Mutating a minibinder against a Segetibacter DUF922 protein

The target is a DUF922 domain-containing protein from Segetibacter, possibly a single domain of it.

Target sequence: MKAFFIVACISTFVTHSFAQDSRIIWNDKQPLQWFDFAGPVNDTSVFDAESFAEVKFTYTFKSPTDFYFDVFANFHKNLSWYKKEYQSEALLKHEQLHFDIAGLYSKRLKAAFDNYQYSNNYKNEIQQIFNEKKIEYHLMQKQYDEETNHSLNKERQKDWEKYIHEQLNETGLQFNVVKK

Starting binder: MEKIALTVNKDTTIQEVIDFLEKHKEELGIVEIEELDHQGRKILLVDLNDKELIFQFEDGKLYRFFKK

Computed backbone of the complex, before any changes:
Amino acid sequence: MKAFFIVACISTFVTHSFAQDSRIIWNDKQPLQWFDFAGPVNDTSVFDAESFAEVKFTYTFKSPTDFYFDVFANFHKNLSWYKKEYQSEALLKHEQLHFDIAGLYSKRLKAAFDNYQYSNNYKNEIQQIFNEKKIEYHLMQKQYDEETNHSLNKERQKDWEKYIHEQLNETGLQFNVVKK
Amino acid sequence: MEKIALTVNKDTTIQEVIDFLEKHKEELGIVEIEELDHQGRKILLVDLNDKELIFQFEDGKLYRFFKK
């Protein structure tokens, strides 16, 4: 197969966003590395590292029966940092799970959007769905750091790792009872 | 030839920075300006296509900015 300078000839590939190079889209096959934490160190912080992750979406509306959502979680390399003298595998696992929680909520938001039924008020209803998931996401991130004491509680860290990885694997069908 | 510049200090507000950047968006080559909240801190993320300019505010005061 002689492809394949087609890739090299596509200017959109060459100009493919430098802004995207500053971000990593969550997936289960690409763990974070310390070199992904490219932001300036916050020397006044009591913490040894910080992950900056977010859940984002876009939608395309063509008609009441032809619309779709793109949902993903981003890790912001330039907003994430670590103190080099304190790097460790345990700390990296803690920061990785912050990103995994964002990944989980991208899946949960996608599922909520996939169950959405069109109405003429779709813009407001979509925003409401996002806002509800964003609240749940932030609460889970807060609980994670509180219960693990920002990586220092190793037993709670293991519990959270197990829980989040189970939740990521349990993305199958849910049975719902509709009240009449 | 005048240079486009904003002098910033700890008393500079996020709205002052936003207003300046929006006023000069094309001249500065700004693709997008995004405002984020993280743990009670406001962050202004400015996409310059090949670089990012980042302003970090805590308690309404600018405490750091940098280009990456």
């Amino acid at each position: 197969m002689k492809a394949f300078f087609i890739v090299a000839c596509i200017s959109t590939f060459v100009t493919h966003s430098f802004a995207q190079d500053s971000r990593i889209i969550w997936n289960d096959k690409q763990p974070l590395q310390w070199f992904d934490f490219a932001g300036p160190v916050n020397d006044t912080s009591v913490f040894d590292a910080e992950s900056f992750a977010e859940v984002k979406f876009t939608y395309t509306f063509k008609s009441p029966t032809d619309f779709y959502f793109d949902v993903f979680a981003n890790f912001h390399k330039n907003l994430s940092w670590y103190k080099k003298e304190y790097q460790s595998e345990a700390l990296l696992k803690h920061e990785q799970l912050h990103f995994d929680i964002a990944g989980l909520y991208s899946k949960r938001l996608k599922a909520a959007f996939d169950n959405y039924q069109y109405s003429n008020n779709y813009k407001n209803e979509i925003q409401q769905i996002f806002n509800e998931k964003k609240i749940e996401y932030h609460l889970m991130q807060k609980q994670y750091d509180e219960e693990t004491n920002h990586s220092l509680n190793k037993e709670r860290q293991k519990d959270w790792e197990k829980y989040i990885h189970e939740q990521l694997n349990e993305t199958g069908l849910q049975f719902n009872v509709v009240k009449k | 030839m005048e240079k486009i510049a904003l002098t910033v200090n700890k008393d500079t507000t996020i709205q002052e920075v936003i207003d300046f950047l929006e006023k000069h968006k094309e001249e500065l080559g700004i693709v997008e300006i995004e405002e984020l909240d993280h743990q009670g801190r406001k962050i202004l993320l400015v996409d310059l296509n090949d670089k990012e300019l980042i302003f970090q505010f805590e308690d309404g005061k600018l405490y750091r900015f940098f280009k990456k």

All structures and binding effects here are computed, and only experiments could confirm them.

Q: Round 1 mutates binder Lys51 to Gly, in strand 4. What happens?

A: Predicted affinity is about unchanged. Neither residue makes steady contact with the target. The pose shifts, giving binder Asp47 a salt bridge to target Arg23 while binder Arg64 loses its hydrogen bond to the target's Pro40 backbone, changes that may offset each other. The starting binder remains the parent sequence.

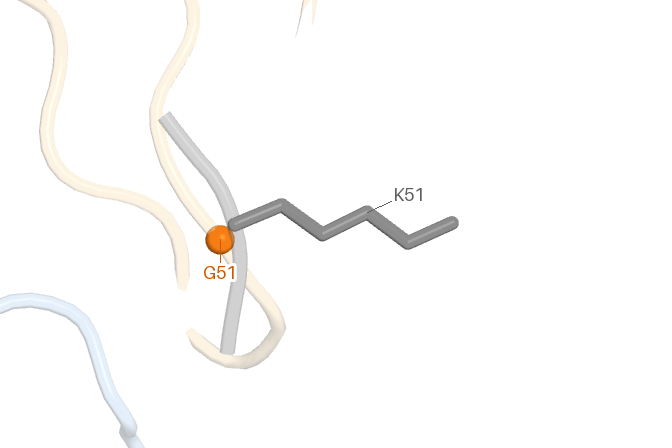
Lys51 to Gly, with the old binder laid onto the new pose and no target residue near enough to draw; close-ups show old side chains in gray, new ones in orange and target residues in blue. These views use one predicted model apiece and draw its polar contacts as dashes; some don't hold up in repeat predictions, and the text doesn't count them.

Q: What does Leu36 to Phe, in binder strand 2, do in round 2?

A: The variant ranks about level with the parent sequence and is not kept. Leucine rests against target Phe52, and the larger ring also reaches target Glu54. In the shifted pose, binder Phe65 meets target Phe4. The ring appears to fit, but the added contacts bring no clear predicted benefit.

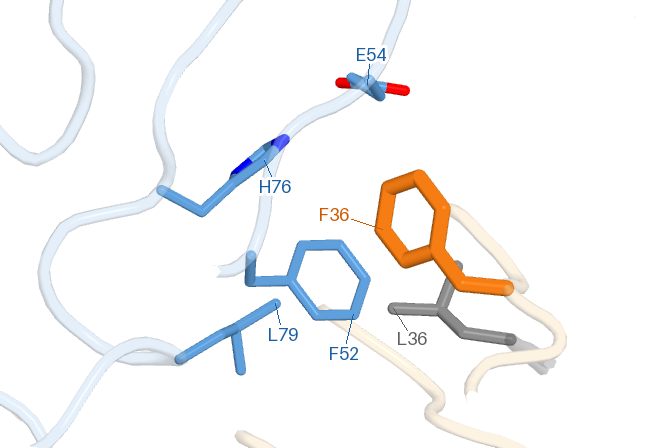
Leu36 to Phe beside target Phe52, Glu54, His76 and Leu79.

Q: In round 3, how does Asn49 to Pro fare in a binder loop?

A: The modelled interface is about as good as before, so the parent sequence stays. Asparagine only grazes target Phe18 and Ala19, whereas proline makes a backbone hydrogen bond with Phe18. The pose moves, binder Val8 pairs with target Phe4, and binder Asp47 forms a salt bridge with target Arg23. These contacts do not explain the flat result.

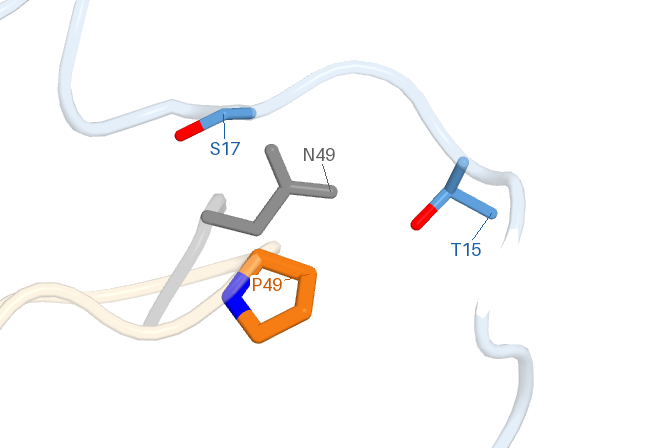
Asn49 to Pro near target Thr15 and Ser17, with the old binder laid onto the new pose.

Q: Round 4 changes Leu45 to Ile, in binder strand 3. What is the effect?

A: Predicted affinity increases, and this variant becomes the parent sequence. Leucine merely brushes target Arg23 and His76, while isoleucine sits against target Leu79. Branched next to the backbone, isoleucine suits a strand and may present its hydrophobic surface better. The pose also shifts: binder Arg64 gains contact with target Asn42, and binder Leu36 leaves target Phe52. Some of the benefit could come from this repositioning.

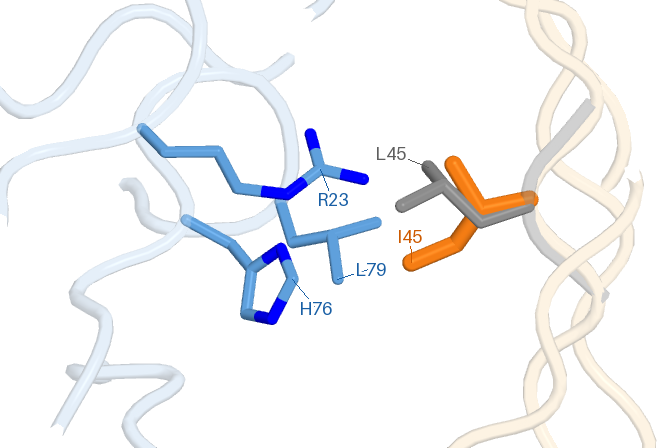
Leu45 to Ile beside target Arg23, His76 and Leu79, with the old binder laid onto the new pose.

Q: What follows from Ile4 to Arg, in binder strand 1, in round 5?

A: The ranking holds about steady, and the mutation is dropped. Isoleucine hardly reaches target Ile6 and Val7. Arginine makes a backbone hydrogen bond with target Ala8, which binder Leu28 now also touches. That bond needs no particular side chain, so the new charge probably contributes little.

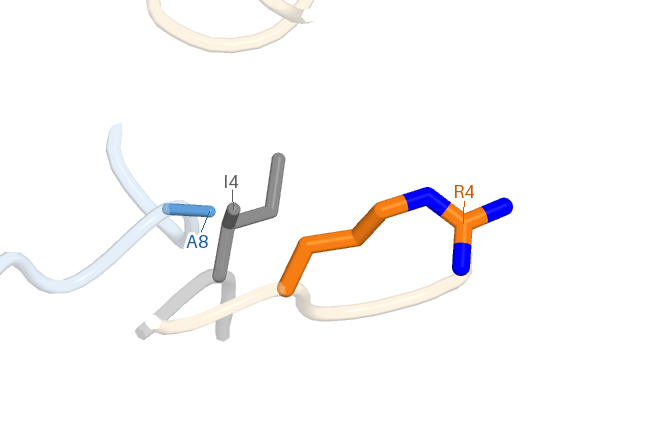
Ile4 to Arg beside target Ala8.

Q: Round 6 mutates binder Leu36 to Ile. How does it compare?

A: It ranks worse, and Leu36 stays. Both side chains lie against target Glu54, and binder Thr7 even gains contact with target Phe5, so the contacts leave the decline unexplained. Isoleucine's shape may simply fit this spot less well.

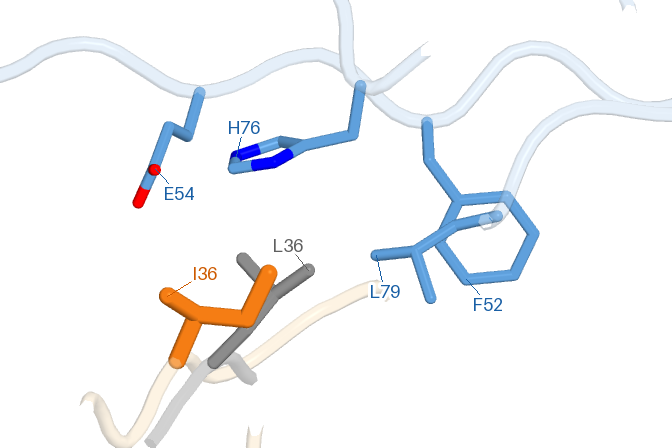
Leu36 to Ile among target Phe52, Glu54, His76 and Leu79.

Q: What about binder Leu36 to Arg, in round 7?

A: By the model, this variant is far less likely to bind, and it is discarded. Leucine's contact with target Glu54 might suggest room for a salt bridge, but no reliable placement of the binder emerges. Target Phe52 and Leu79 are also nearby, and a charge may be costly beside these nonpolar groups.

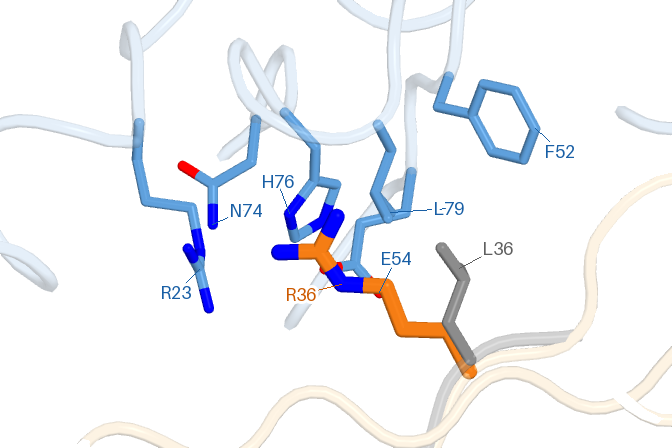
Leu36 to Arg laid onto the earlier pose, among target Arg23, Phe52, Glu54, Asn74, His76 and Leu79.

Q: Round 8 combines Ala5 to Trp in binder strand 1 with His38 to Ile in strand 2. What results?

A: The modelled interface deteriorates sharply, and neither mutation is kept. Ala5 had only skimmed target Phe5 and Ile6, while His38 hydrogen-bonded to target Glu50 and leaned on Phe52. The variant has no dependable pose. Isoleucine cannot make histidine's side-chain bond, and tryptophan may crowd its neighbours, but their effects cannot be separated.

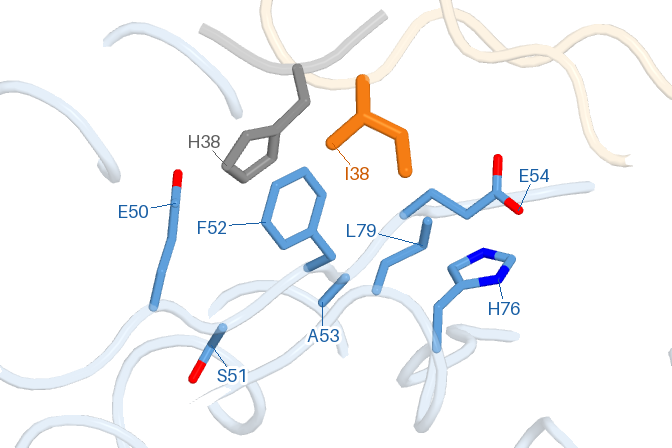
His38 to Ile near target Glu50, Phe52, Glu54, His76 and Leu79.

Q: Round 9 pairs Ile4 to Val with Lys68 to Val, in binder strand 5. How does the pair do?

A: Predicted affinity decreases, leaving the parent sequence in place. Position 4 goes from faint contact with target Ile6 and Val7 to nothing steady. Lys68 had touched target Ala38 and Asn78 and hydrogen-bonded to the Ala38 backbone; valine keeps only the Asn78 contact. The lost bond is a plausible cause, though neither mutation is tested alone.

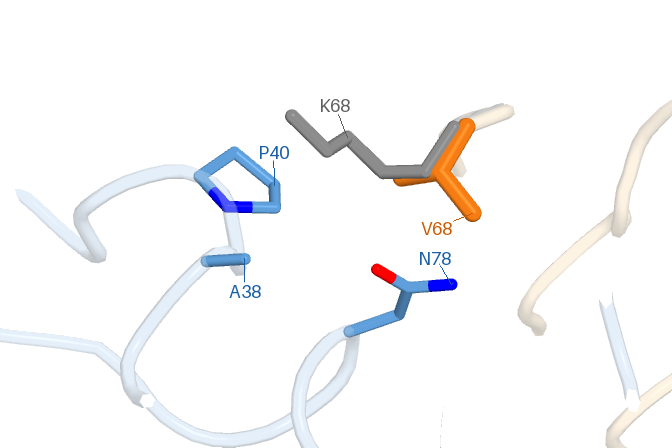
Lys68 to Val near target Ala38, Pro40 and Asn78.

Q: In round 10, what does binder Ala5 to Ser do?

A: The prediction hardly moves, so alanine is retained. Its marginal contact with target Phe5 and Ile6 fades, and serine finds no lasting partner. The small side chain here seems to contribute little directly.

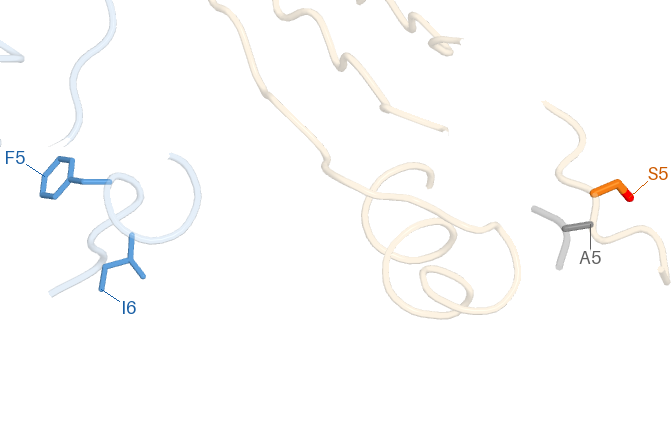
Ala5 to Ser beside target Phe5 and Ile6.

Q: Round 11 mutates Arg64 to Thr, in binder strand 5. What does the model predict?

A: The mutation is predicted to destabilize the complex greatly and is rejected. Arginine hydrogen-bonds to the backbone of target Pro40 and Val41 and lies against Pro40 and Asn42. With threonine, the binder's position becomes uncertain. This short side chain probably cannot reach the loop's carbonyl oxygens.

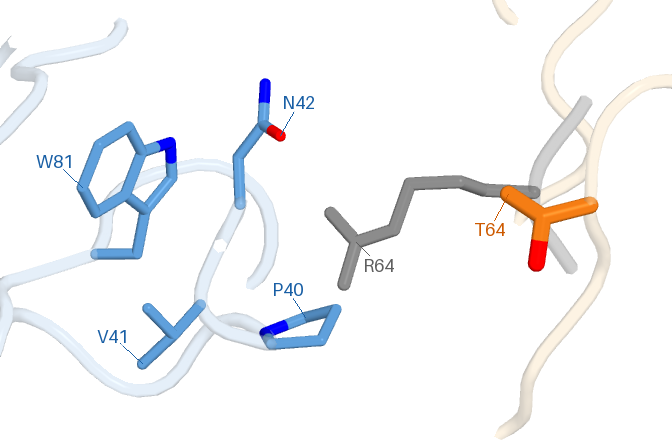
Arg64 to Thr near target Pro40, Val41, Asn42 and Trp81.

Q: How does binder Arg64 to Tyr fare in round 12?

A: It ranks far worse, so Arg64 remains. No trustworthy pose is found to replace arginine's hold on target Pro40, Val41 and Asn42. Tyrosine offers length and a hydroxyl, but lacks the flexibility and the positively charged, donor-rich tip. Together with threonine, this suggests the loop needs arginine's chemistry as well as its reach.

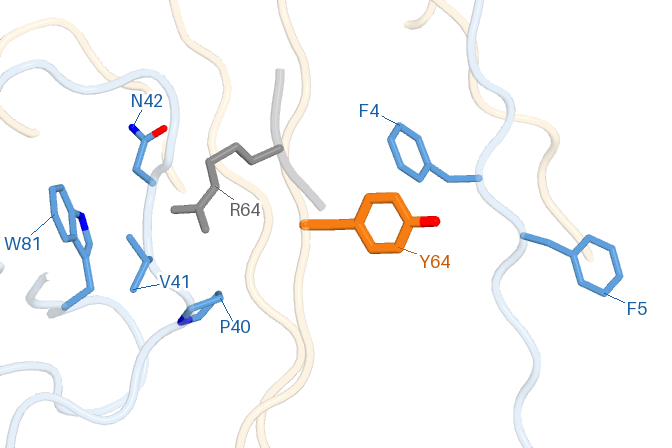
Arg64 to Tyr laid onto the earlier pose, near target Phe4, Phe5, Pro40, Val41, Asn42 and Trp81.

Q: Round 13 changes Leu53 to Ser, in binder strand 4. What happens?

A: Predicted affinity falls steeply, and leucine is kept. Leu53 has only glancing contact with target Ile6, too little to explain why the model can no longer place the binder with confidence. It may support the binder's own hydrophobic core, which a small polar residue would weaken.

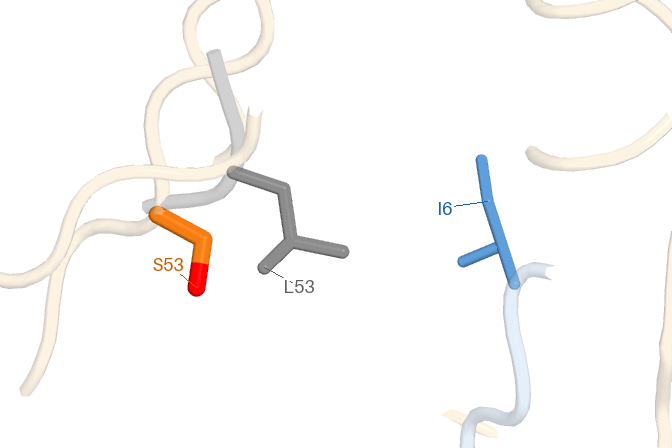
Leu53 to Ser beside target Ile6.

Q: What is the effect of Phe66 to Tyr, in binder strand 5, in round 14?

A: The modelled interface improves, and Tyr66 joins Ile45 in the parent sequence. The ring stays against target Pro40, and the residue now hydrogen-bonds to the backbone of target Asn78, presumably through its added hydroxyl. Binder Tyr63 also gains hydrogen bonds to target Asn42 and Thr44. Adding polar bonds while preserving ring contact likely accounts for the gain.

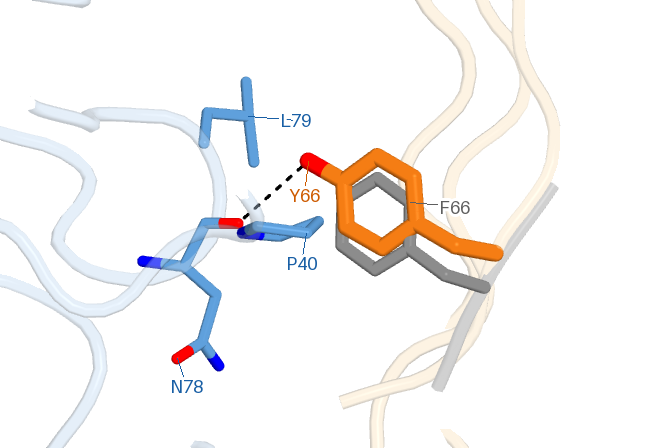
Phe66 to Tyr beside target Pro40, Asn78 and Leu79.

Q: Round 15 applies binder Leu36 to Phe and Lys51 to Gly together. How do they rank?

A: The pair ranks better and is carried forward. Where leucine touched target Glu54, phenylalanine also covers His76 and Leu79; position 51 still has no steady partner. Binder Met1 gains contact with target Cys9 and Ile10, and binder Ile4 forms a backbone hydrogen bond with target Ala8. Meanwhile binder Ile43 loses target Leu79, and binder Lys68 no longer rests against target Ala38. Each mutation was about neutral in the starting binder, so the gain may depend on their pairing or on Ile45 and Tyr66. Neither can take sole credit.

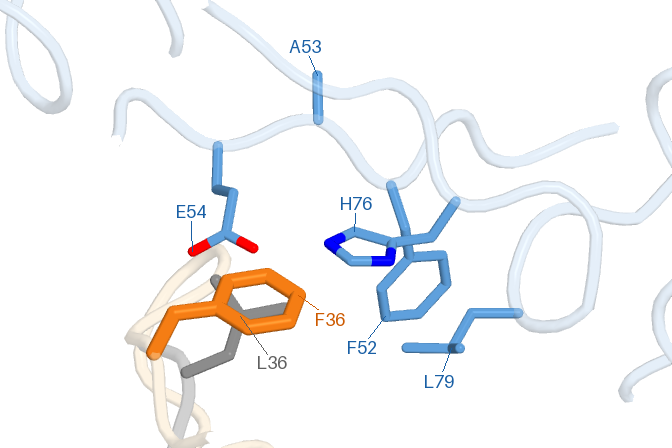
Leu36 to Phe among target Phe52, Ala53, Glu54, His76 and Leu79.

The best design carries Phe36, Ile45, Gly51 and Tyr66. It ranks far better than the starting binder, and its interface is predicted with confidence.

Final binder: MEKIALTVNKDTTIQEVIDFLEKHKEELGIVEIEEFDHQGRKILIVDLNDGELIFQFEDGKLYRFYKK

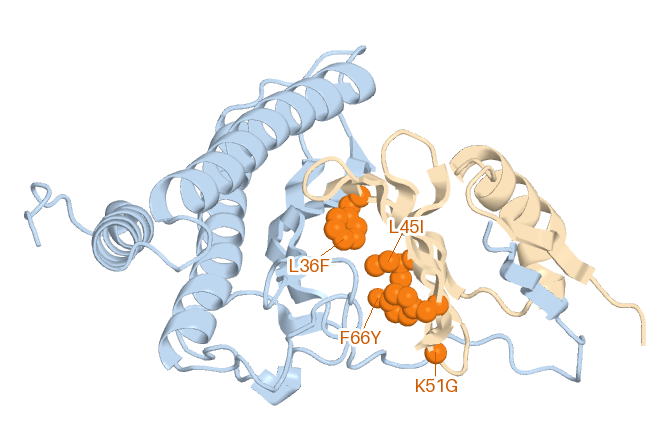
The whole final complex, with the target pale blue, the binder pale orange and side chains that differ from the start as orange spheres.

For this target, the predictions favor nonpolar side chains over the patch around Phe52, His76 and Leu79: isoleucine at binder position 45 and, in the final combination, phenylalanine at 36. They also favor hydrogen bonds to the target's loop backbones, with binder Arg64 holding Pro40 and Val41, Tyr66 reaching Asn78, and probably Lys68 holding Ala38.

Other modelled contacts are less well tested. Binder strand 1 pairs with target Phe4 to Ala8, binder His38 and Arg41 engage target Glu50, and binder Glu34, Asp47 and Glu52 form salt bridges with target Arg23.

The predictions argue against isoleucine or arginine at binder position 36, threonine or tyrosine at 64, and serine at 53. They also disfavor Trp5 combined with Ile38, and Val4 combined with Val68.